# Side-chain swaps in a minibinder against a tRNA synthetase anticodon-binding domain

The target is an aminoacyl-tRNA synthetase class I anticodon-binding domain-containing protein from Planctomycetota.

Target sequence: MHRLSVDEKLAFMLPLLIKAKLVADPVPPEAAATVRRVIEASGDRLKVGGDILAYADFFLVDEPPLDEAAVKQRLEKPGVGDLMAKYAAAIRSVEPFEPAPLEESLKRVVEEAGAKVGDLVHAVRVAVTGKTVGPGLYDCLAILGREKSLVRLEKALPLCG

Starting binder: SLRGFNKELGMNDLEFQKFLYKLIAIMSKEVKRLEKKGDKKGAKIAEKIHDFLDMELYIIFDQ

Folding the sequences together gives this model.
């Protein structure tokens, strides 16, 4: 099958997002730019059809719903609150707010705490996306931006163990 | 590494991400079950499997 371009994926995927009421019709330029960044970050993992909802819905709302099972599995785990608070504090000053520095900061937090990377990385995903799937975590943070990422991390703190 | 193993399972990447997450959740429950049962050796083995899968999930989808 011929590989679709970013523009071709946009043309197929924007109508799905409009139908799901995640994007207004006509499409605001900022929303289109966000969806383009999601397509670019997801690469070949994002096929046409319904996959865009799973990969992008949490970028397009102020407060994504949180998967209750994922909250119990990842956020309520003992020690996650401390790790999450330290990561939120660290990314306030990360520059540039891009995947590589965001990854370096996360690894530093877990190393200094003597924790496992999985204990923090998978908790941050639940906090910022509400679920267990999506583009790579650091791409998710970079696309959301510092302010939205911090709001979501901080709102998740009371749920953490 | 489990990178690419999803093709052998007939799964696309989204399905594989969900599958690994489910499998990790199952292993978390197994660790707790074995600890409650007093099976310390079994619990340690299950925890190592859990940690391996947890790291693979990160390596494949987030790193």
């Amino acid at each position: 099958m011929h590989r679709l371009s970013v523009d071709e994926k946009l043309a197929f995927m924007l109508p799905l997002l409009i139908k799901a009421k995640l994007v207004a019709d006509p499409v605001p330029p900022e929303a289109a730019a966000t969806v383009r960044r999601v397509i670019e970050a997801s690469g070949d993992r994002l096929k046409v059809g319904g996959d865009i909802l799973a990969y992008a819905d949490f970028f397009l709302v102020d407060e994504p719903p949180l998967d209750e099972a994922a909250v119990k599995q990842r956020l309520e785990k003992p020690g996650v609150g401390d790790l999450m608070a330290k990561y939120a504090a660290a990314i306030r000053s990360v520059e540039p707010f891009e995947p590589a520095p965001l990854e370096e900061s996360l690894k530093r937090v877990v190393e200094e705490a003597g924790a496992k990377v999985g204990d923090l990385v998978h908790a941050v995903r639940v906090a910022v996306t509400g679920k267990t799937v999506g583009p790579g975590l650091y791409d998710c943070l970079a696309i959301l931006g510092r302010e939205k990422s911090l709001v979501r991390l901080e709102k998740a703190l009371p749920l953490c163990g | 590494s489990l990178r690419g193993f999803n093709k052998e399972l007939g799964m696309n990447d989204l399905e594989f991400q969900k599958f690994l997450y489910k499998l990790i959740a199952i292993m978390s429950k197994e660790v707790k079950r074995l600890e409650k049962k007093g099976d310390k050796k079994g619990a340690k083995i299950a925890e190592k499997i859990h940690d391996f899968l947890d790291m693979e999930l990160y390596i494949i989808f987030d790193q």

All structures and binding outcomes here are computational predictions, and none has been measured.

## Variant 1: D13Y/Y21S/Q63K

On the binder, D13 packs against target R45, Y21 lies across target A70, Q73, R74 and T132, and Q63 grazes target E103 and K107. The variant comes out ahead in the prediction and becomes the working design.

Y13 still rests on R45, S21 hydrogen-bonds to Q73 and T132, and K63 forms a salt bridge with E103. Binder A25 also reaches Q73, so the small serine may let this helix settle closer, though no swap can be credited alone.

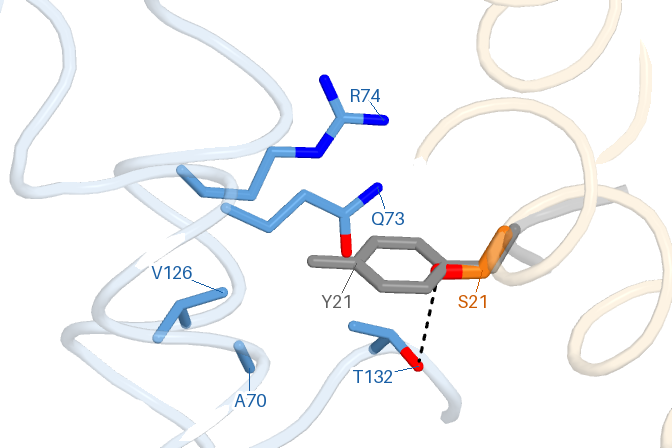
Y21S near target Q73, R74 and T132, with the old side chain gray, the new one orange and target residues blue. These views use one predicted model apiece and draw its polar contacts as dashes; only those that persist from model to model count as bonds in the text.

## Variant 2: N12T/I24A/K63Q

N12 skims target D51, I24 skims target Q73 and R74, and K63 pairs with target E103 while sitting near target K107. These swaps are predicted to be beneficial, and all are carried forward.

T12 and A24 remain peripheral. The restored Q63 hydrogen-bonds to E103, and binder Y58 packs against K107. Removing a positive charge beside K107 may offset losing the salt bridge.

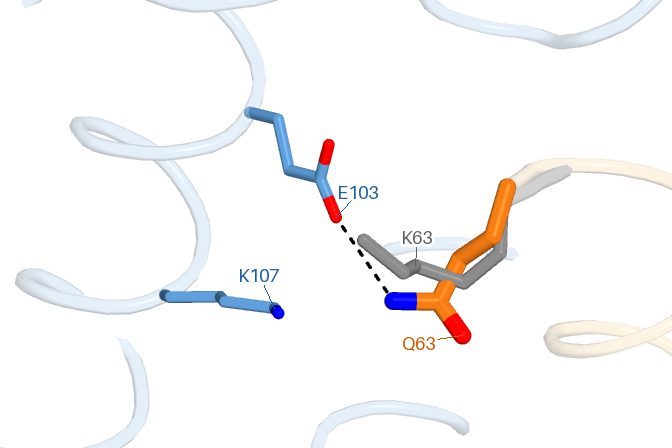
K63Q with target E103 and K107.

## Variant 3: Q17L/L57Q/D62Q

Q17 hydrogen-bonds to the target's G134 backbone, L57 leans on target H122, and D62 engages target R125 and the L137 backbone. The calculation strongly disfavors the combination.

No reliable pose emerges. Leucine cannot make Q17's side-chain hydrogen bond, and glutamine lacks D62's charge, so either loss could matter.

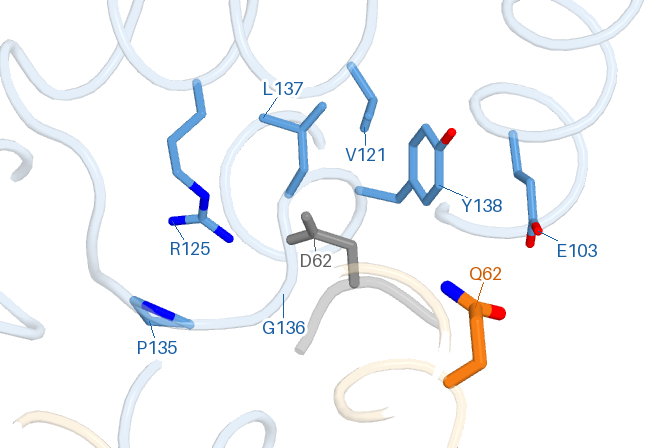
D62Q laid onto the earlier pose, near target V121, R125 and L137.

## Variant 4: Y13Q/Y58D/I60W

Y13 touches target R45, as does the backbone of I60. Y58 packs among target K107, V117, V121 and Y138, hydrogen-bonding to E103 and Y138. This variant is far inferior by the score.

Q13 keeps its contact, but D58 and W60 hardly reach the target, and binder D62 loses its salt bridge. Aspartate is probably too short and polar to replace the ring at 58.

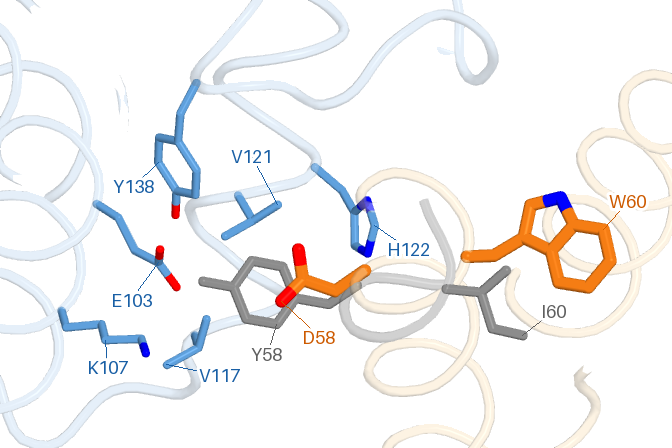
Y58D/I60W with target E103, V117, V121 and Y138.

## Variant 5: Q17R/L57M/F61Y

Q17 sits at target V133 and G134, L57 covers target H122, and F61 bonds through its backbone to target R45. The swaps are expected to hurt badly.

Y61 keeps that bond, but M57 only brushes H122. R17 lands near target R125, where charge repulsion is a plausible cost.

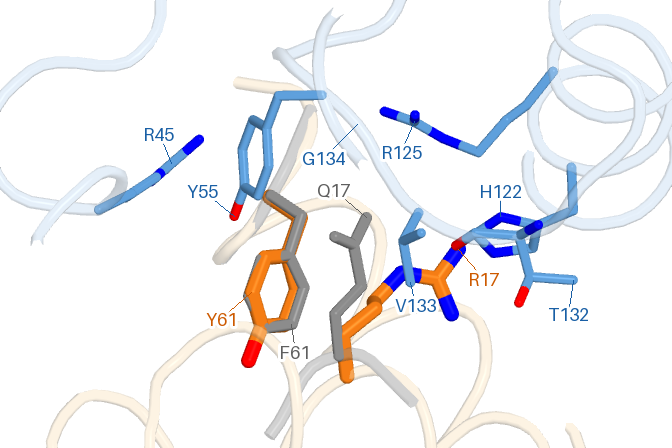
Q17R/F61Y with target R45, R125, T132 and V133.

## Variant 6: T12W/M55I/D62E

T12 grazes target V48 and D51, M55 packs on target V117, and D62 pairs with target R125. The result falls far behind in the prediction.

W12 finds no stable partner, and I55 scarcely reaches V117. E62 keeps a bond to the target's L137 backbone but loses the salt bridge, which may be part of the cost.

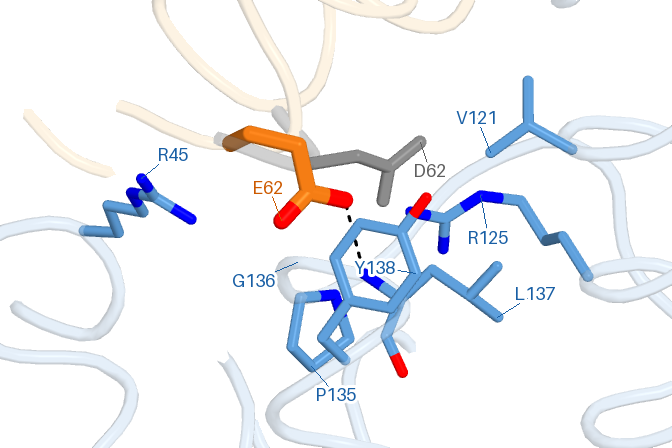
D62E with target R125, G136, L137 and Y138.

## Variant 7: Y13E/A25Q/D54N

Y13 rests on target R45 and A25 on target Q73, while D54 contacts target H122 and forms a salt bridge with target R74. The variant is predicted to be strongly deleterious.

E13 gains a salt bridge to R45 and Q25 stays on Q73, but N54 offers R74 only a hydrogen bond. Binder E47 also loses target K116. The new charge pair apparently cannot make up for those lost.

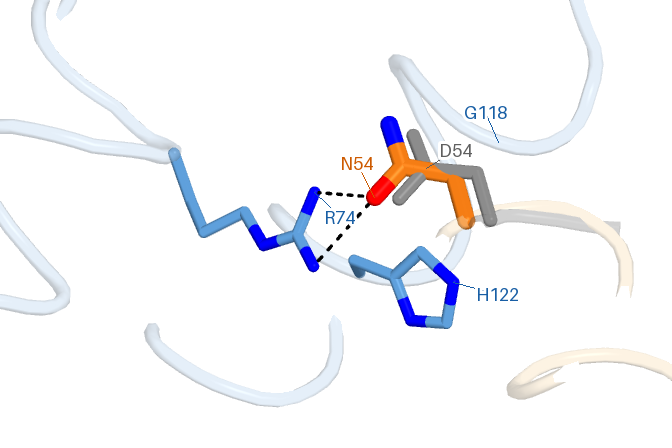
D54N with target R74, G118 and H122.

## Variant 8: L14F/D54H/L57Y

L14 nestles against target D51, A54, Y55 and V133. D54 pairs with target R74, and both D54 and L57 touch target H122. By the score, this set is much inferior.

The model cannot place the binder with confidence. Larger rings may crowd these sites, and histidine removes the negative charge facing R74.

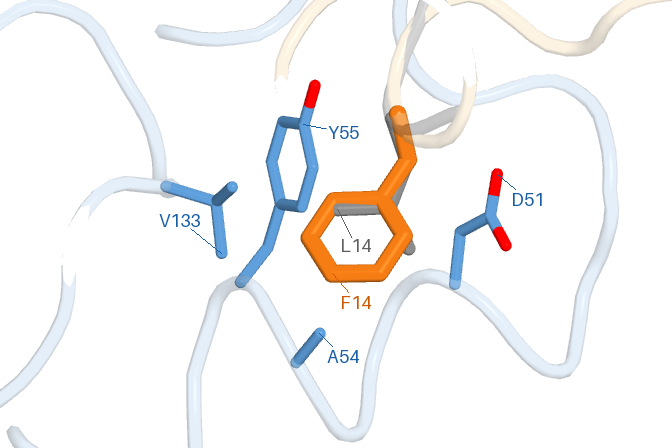
L14F laid onto the earlier pose, beside target D51, A54, Y55 and V133.

## Variant 9: K18E/A25Y/D51N

K18 touches target V133, A25 touches target Q73, and binder D51 forms a salt bridge with target K116. The prediction puts this variant far behind.

Each new residue still packs on the same partner, but K116 loses its salt bridges to both binder positions 47 and 51. That points to charge pairing as a likely cause.

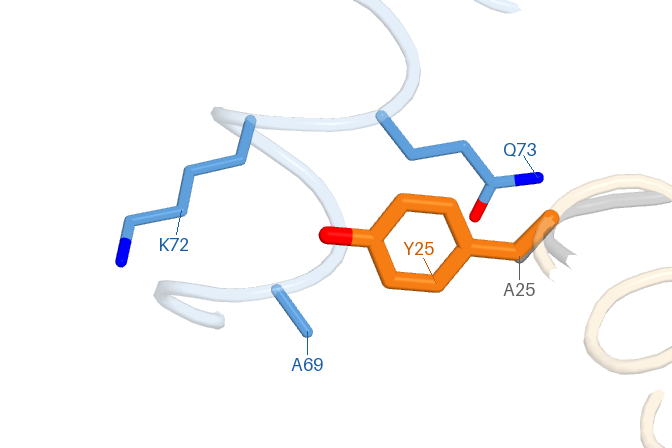
A25Y with target A69, K72 and Q73.

## Variant 10: A24Q/Y58S/D62Y

A24 lies at the edge of target Q73 and R74, Y58 covers target V117 and V121, and D62 pairs with target R125. These changes are expected to hurt severely.

The pose becomes uncertain, plausibly because the ring at 58 and the charge at 62 disappear together.

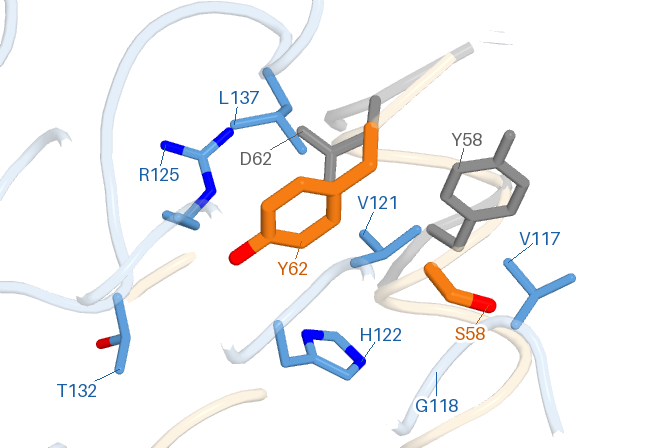
D62Y/Y58S with target V117, V121, H122 and R125.

## Variant 11: N6F/T12S/E47K

N6 has no lasting target contact, T12 has little, and E47 forms a salt bridge with target K116. The variant is heavily disfavored by the calculation.

Neither F6 nor S12 holds a contact. K47 puts a positive charge beside K116, probably turning attraction into repulsion.

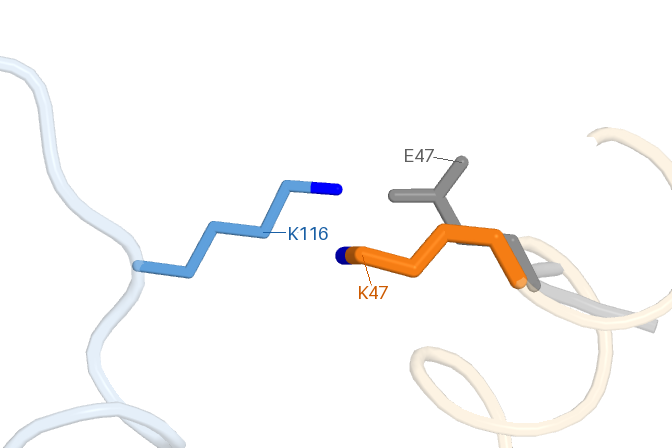
E47K with target K116.

## Variant 12: L14W/Y58V/D62H

L14 packs by target A54 and Y55, Y58 by target V121 and Y138, and D62 by target R125. The predicted effect is severely deleterious.

No trustworthy complex results. Tryptophan may be too large, valine lacks tyrosine's reach and hydroxyl, and histidine is no substitute for an acid, but these effects cannot be separated.

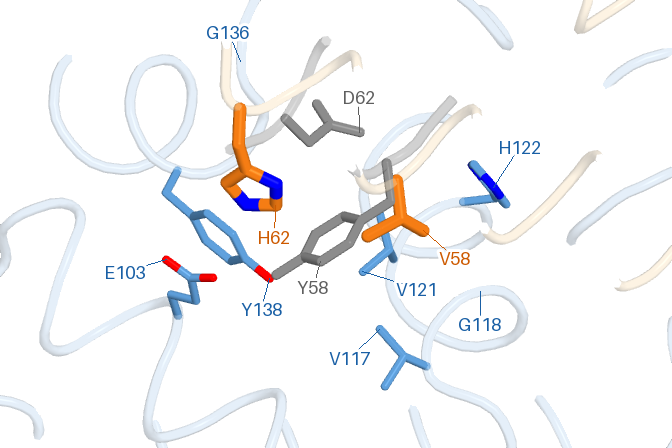
Y58V/D62H with target E103, V117, V121 and Y138.

## Variant 13: Y13E/S21L/D62Y

Y13 meets target R45, S21 now lightly touches target Q73 and T132, and D62 pairs with target R125. The calculation strongly disfavors this set.

E13 packs on R45, L21 on T132, and Y62 on target H122, R125 and L137. The added packing seems a poor exchange for the salt bridge, and binder Q17 also loses its bond to target G134.

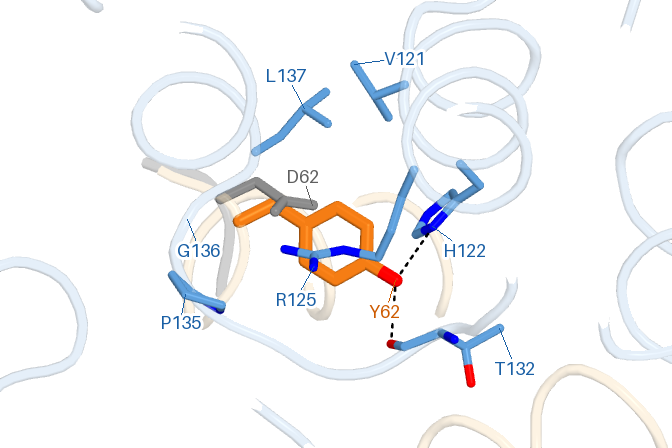
D62Y with target H122, R125 and L137.

## Variant 14: D51E/F61L/D62E

Binder D51 and D62 pair with target K116 and R125 respectively, and F61's backbone bonds to target R45. This variant comes out behind in the prediction, though by less than the other rejected variants.

Both glutamates keep their salt bridges, and L61 packs on target R125 and V133, which may limit the damage. The shortfall could reflect lost contacts elsewhere, including binder Y58 with target K107.

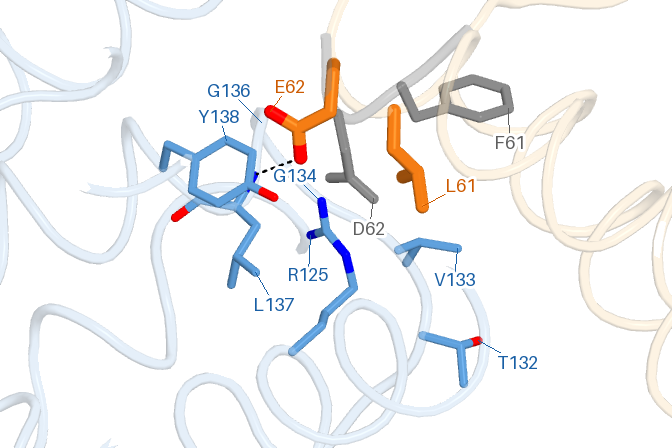
D62E/F61L with target R125, V133, G136 and L137.

## Variant 15: T12V/I60M/F61Y

T12 is marginal to the interface, while the backbones of I60 and F61 hydrogen-bond to target R45. The swaps are expected to hurt considerably.

V12 and M60 make no steady contact. Y61 turns to target H122, R125 and T132, while binder D62 loses its bonds to R125 and L137. A shifted helix end may be responsible.

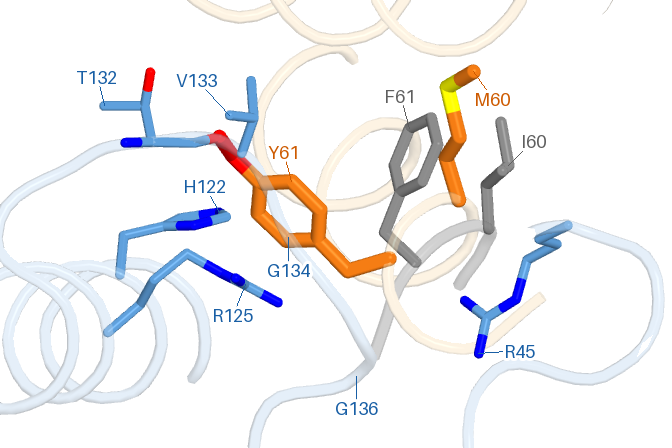
F61Y/I60M with target R45, H122, R125 and T132.

## Variant 16: L14A/D54Q/M55I

L14 sits against target A54, Y55 and V133, D54 pairs with target R74, and M55 covers target V117. The outcome is far inferior by the score.

There is no dependable pose to inspect. Alanine would shrink a hydrophobic contact, and glutamine would give up a salt bridge.

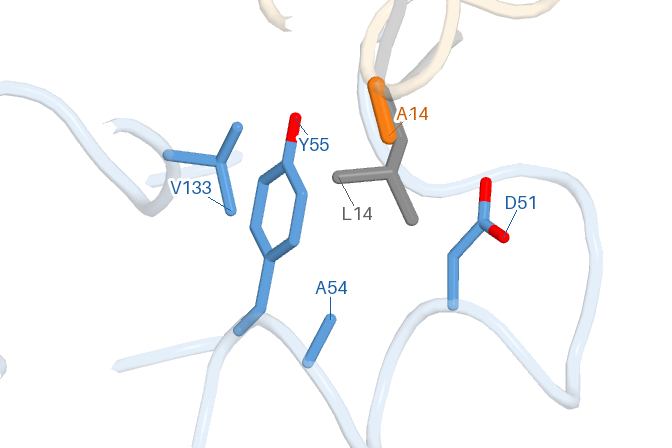
L14A laid onto the earlier pose, beside target A54, Y55 and V133.

## Variant 17: Y13F/D51Y/L57F

Y13 lies on target R45, binder D51 pairs with target K116, and L57 touches target H122. Together these swaps are predicted to be highly deleterious.

The binder's placement is unresolved. Losing the acid at 51 and adding bulk at 57 are both reasonable suspects.

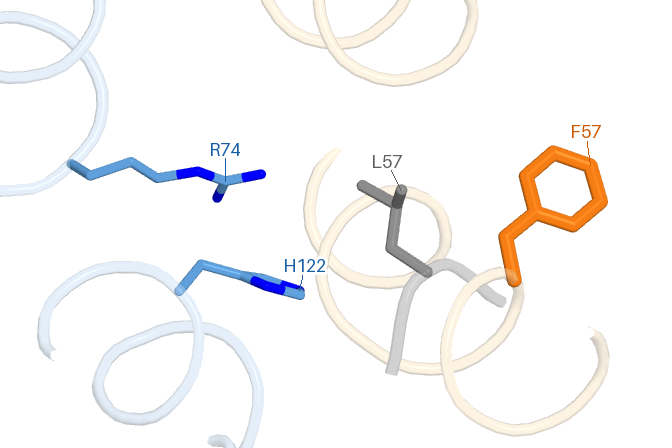
L57F laid onto the earlier pose, near target R74 and H122.

## Variant 18: Q17Y/D51A/L57W

Q17 bonds to the target's G134 backbone, binder D51 pairs with target K116, and L57 rests on target H122. The variant trails by a wide margin in the prediction.

Again no convincing pose is found. As in variant 17, a lost charge at 51 coincides with a large ring at 57, so blame cannot be assigned.

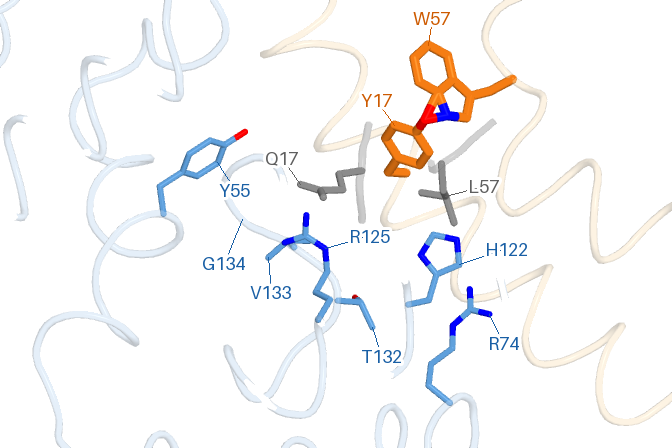
Q17Y/L57W laid onto the earlier pose, near target H122, V133 and G134.

## Variant 19: T12N/Q17R/A25E

T12 brushes target V48 and D51, Q17 contacts target V133 and G134, and A25 packs on target Q73. This combination is sharply disfavored by the calculation.

N12 loses contact, while E25 stays on Q73. R17 bonds to the target's T132 and G134 backbones but again sits near R125, so repulsion may outweigh those bonds.

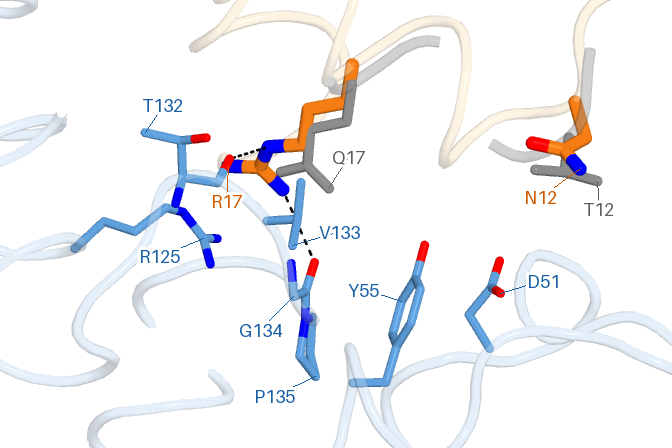
Q17R/T12N with target D51, R125, T132 and G134.

## What the target wants

The best design is variant 2, which differs from the start by N12T/D13Y/Y21S/I24A and has a confidently predicted interface.

Final binder: SLRGFNKELGMTYLEFQKFLSKLAAIMSKEVKRLEKKGDKKGAKIAEKIHDFLDMELYIIFDQ

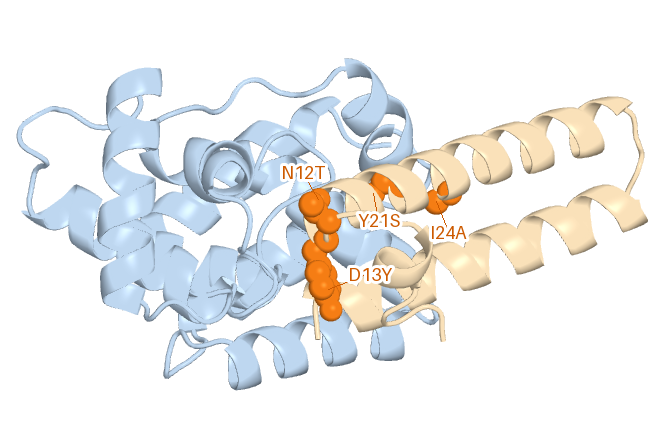
The final complex, with the target pale blue, the binder pale orange and side chains changed from the start as orange spheres.

Since swaps always came in groups, preferences at single positions are inferences. The predictions favor acids facing the target's positive residues: binder E47 and D51 at K116, D54 at R74, and D62 at R125. They also favor tyrosine at binder 58, whose ring can pack on target V117 and V121 while its hydroxyl hydrogen-bonds to E103 and Y138.

Around these, the calculation prefers medium-sized hydrophobic side chains: binder L14 by target A54, Y55 and V133, M55 on target V117, and L57 on target H122. Neutral Q17 suits the target's G134 backbone, and the binder backbone at 60 and 61 holds target R45. Tyrosine at 13 and small residues at 21 and 24 accompany the predicted gains.

The predictions argue against neutralizing or reversing those acids, shrinking Y58, putting aromatic rings at binder 14 or 57, and placing a positive charge at binder 17 or 47.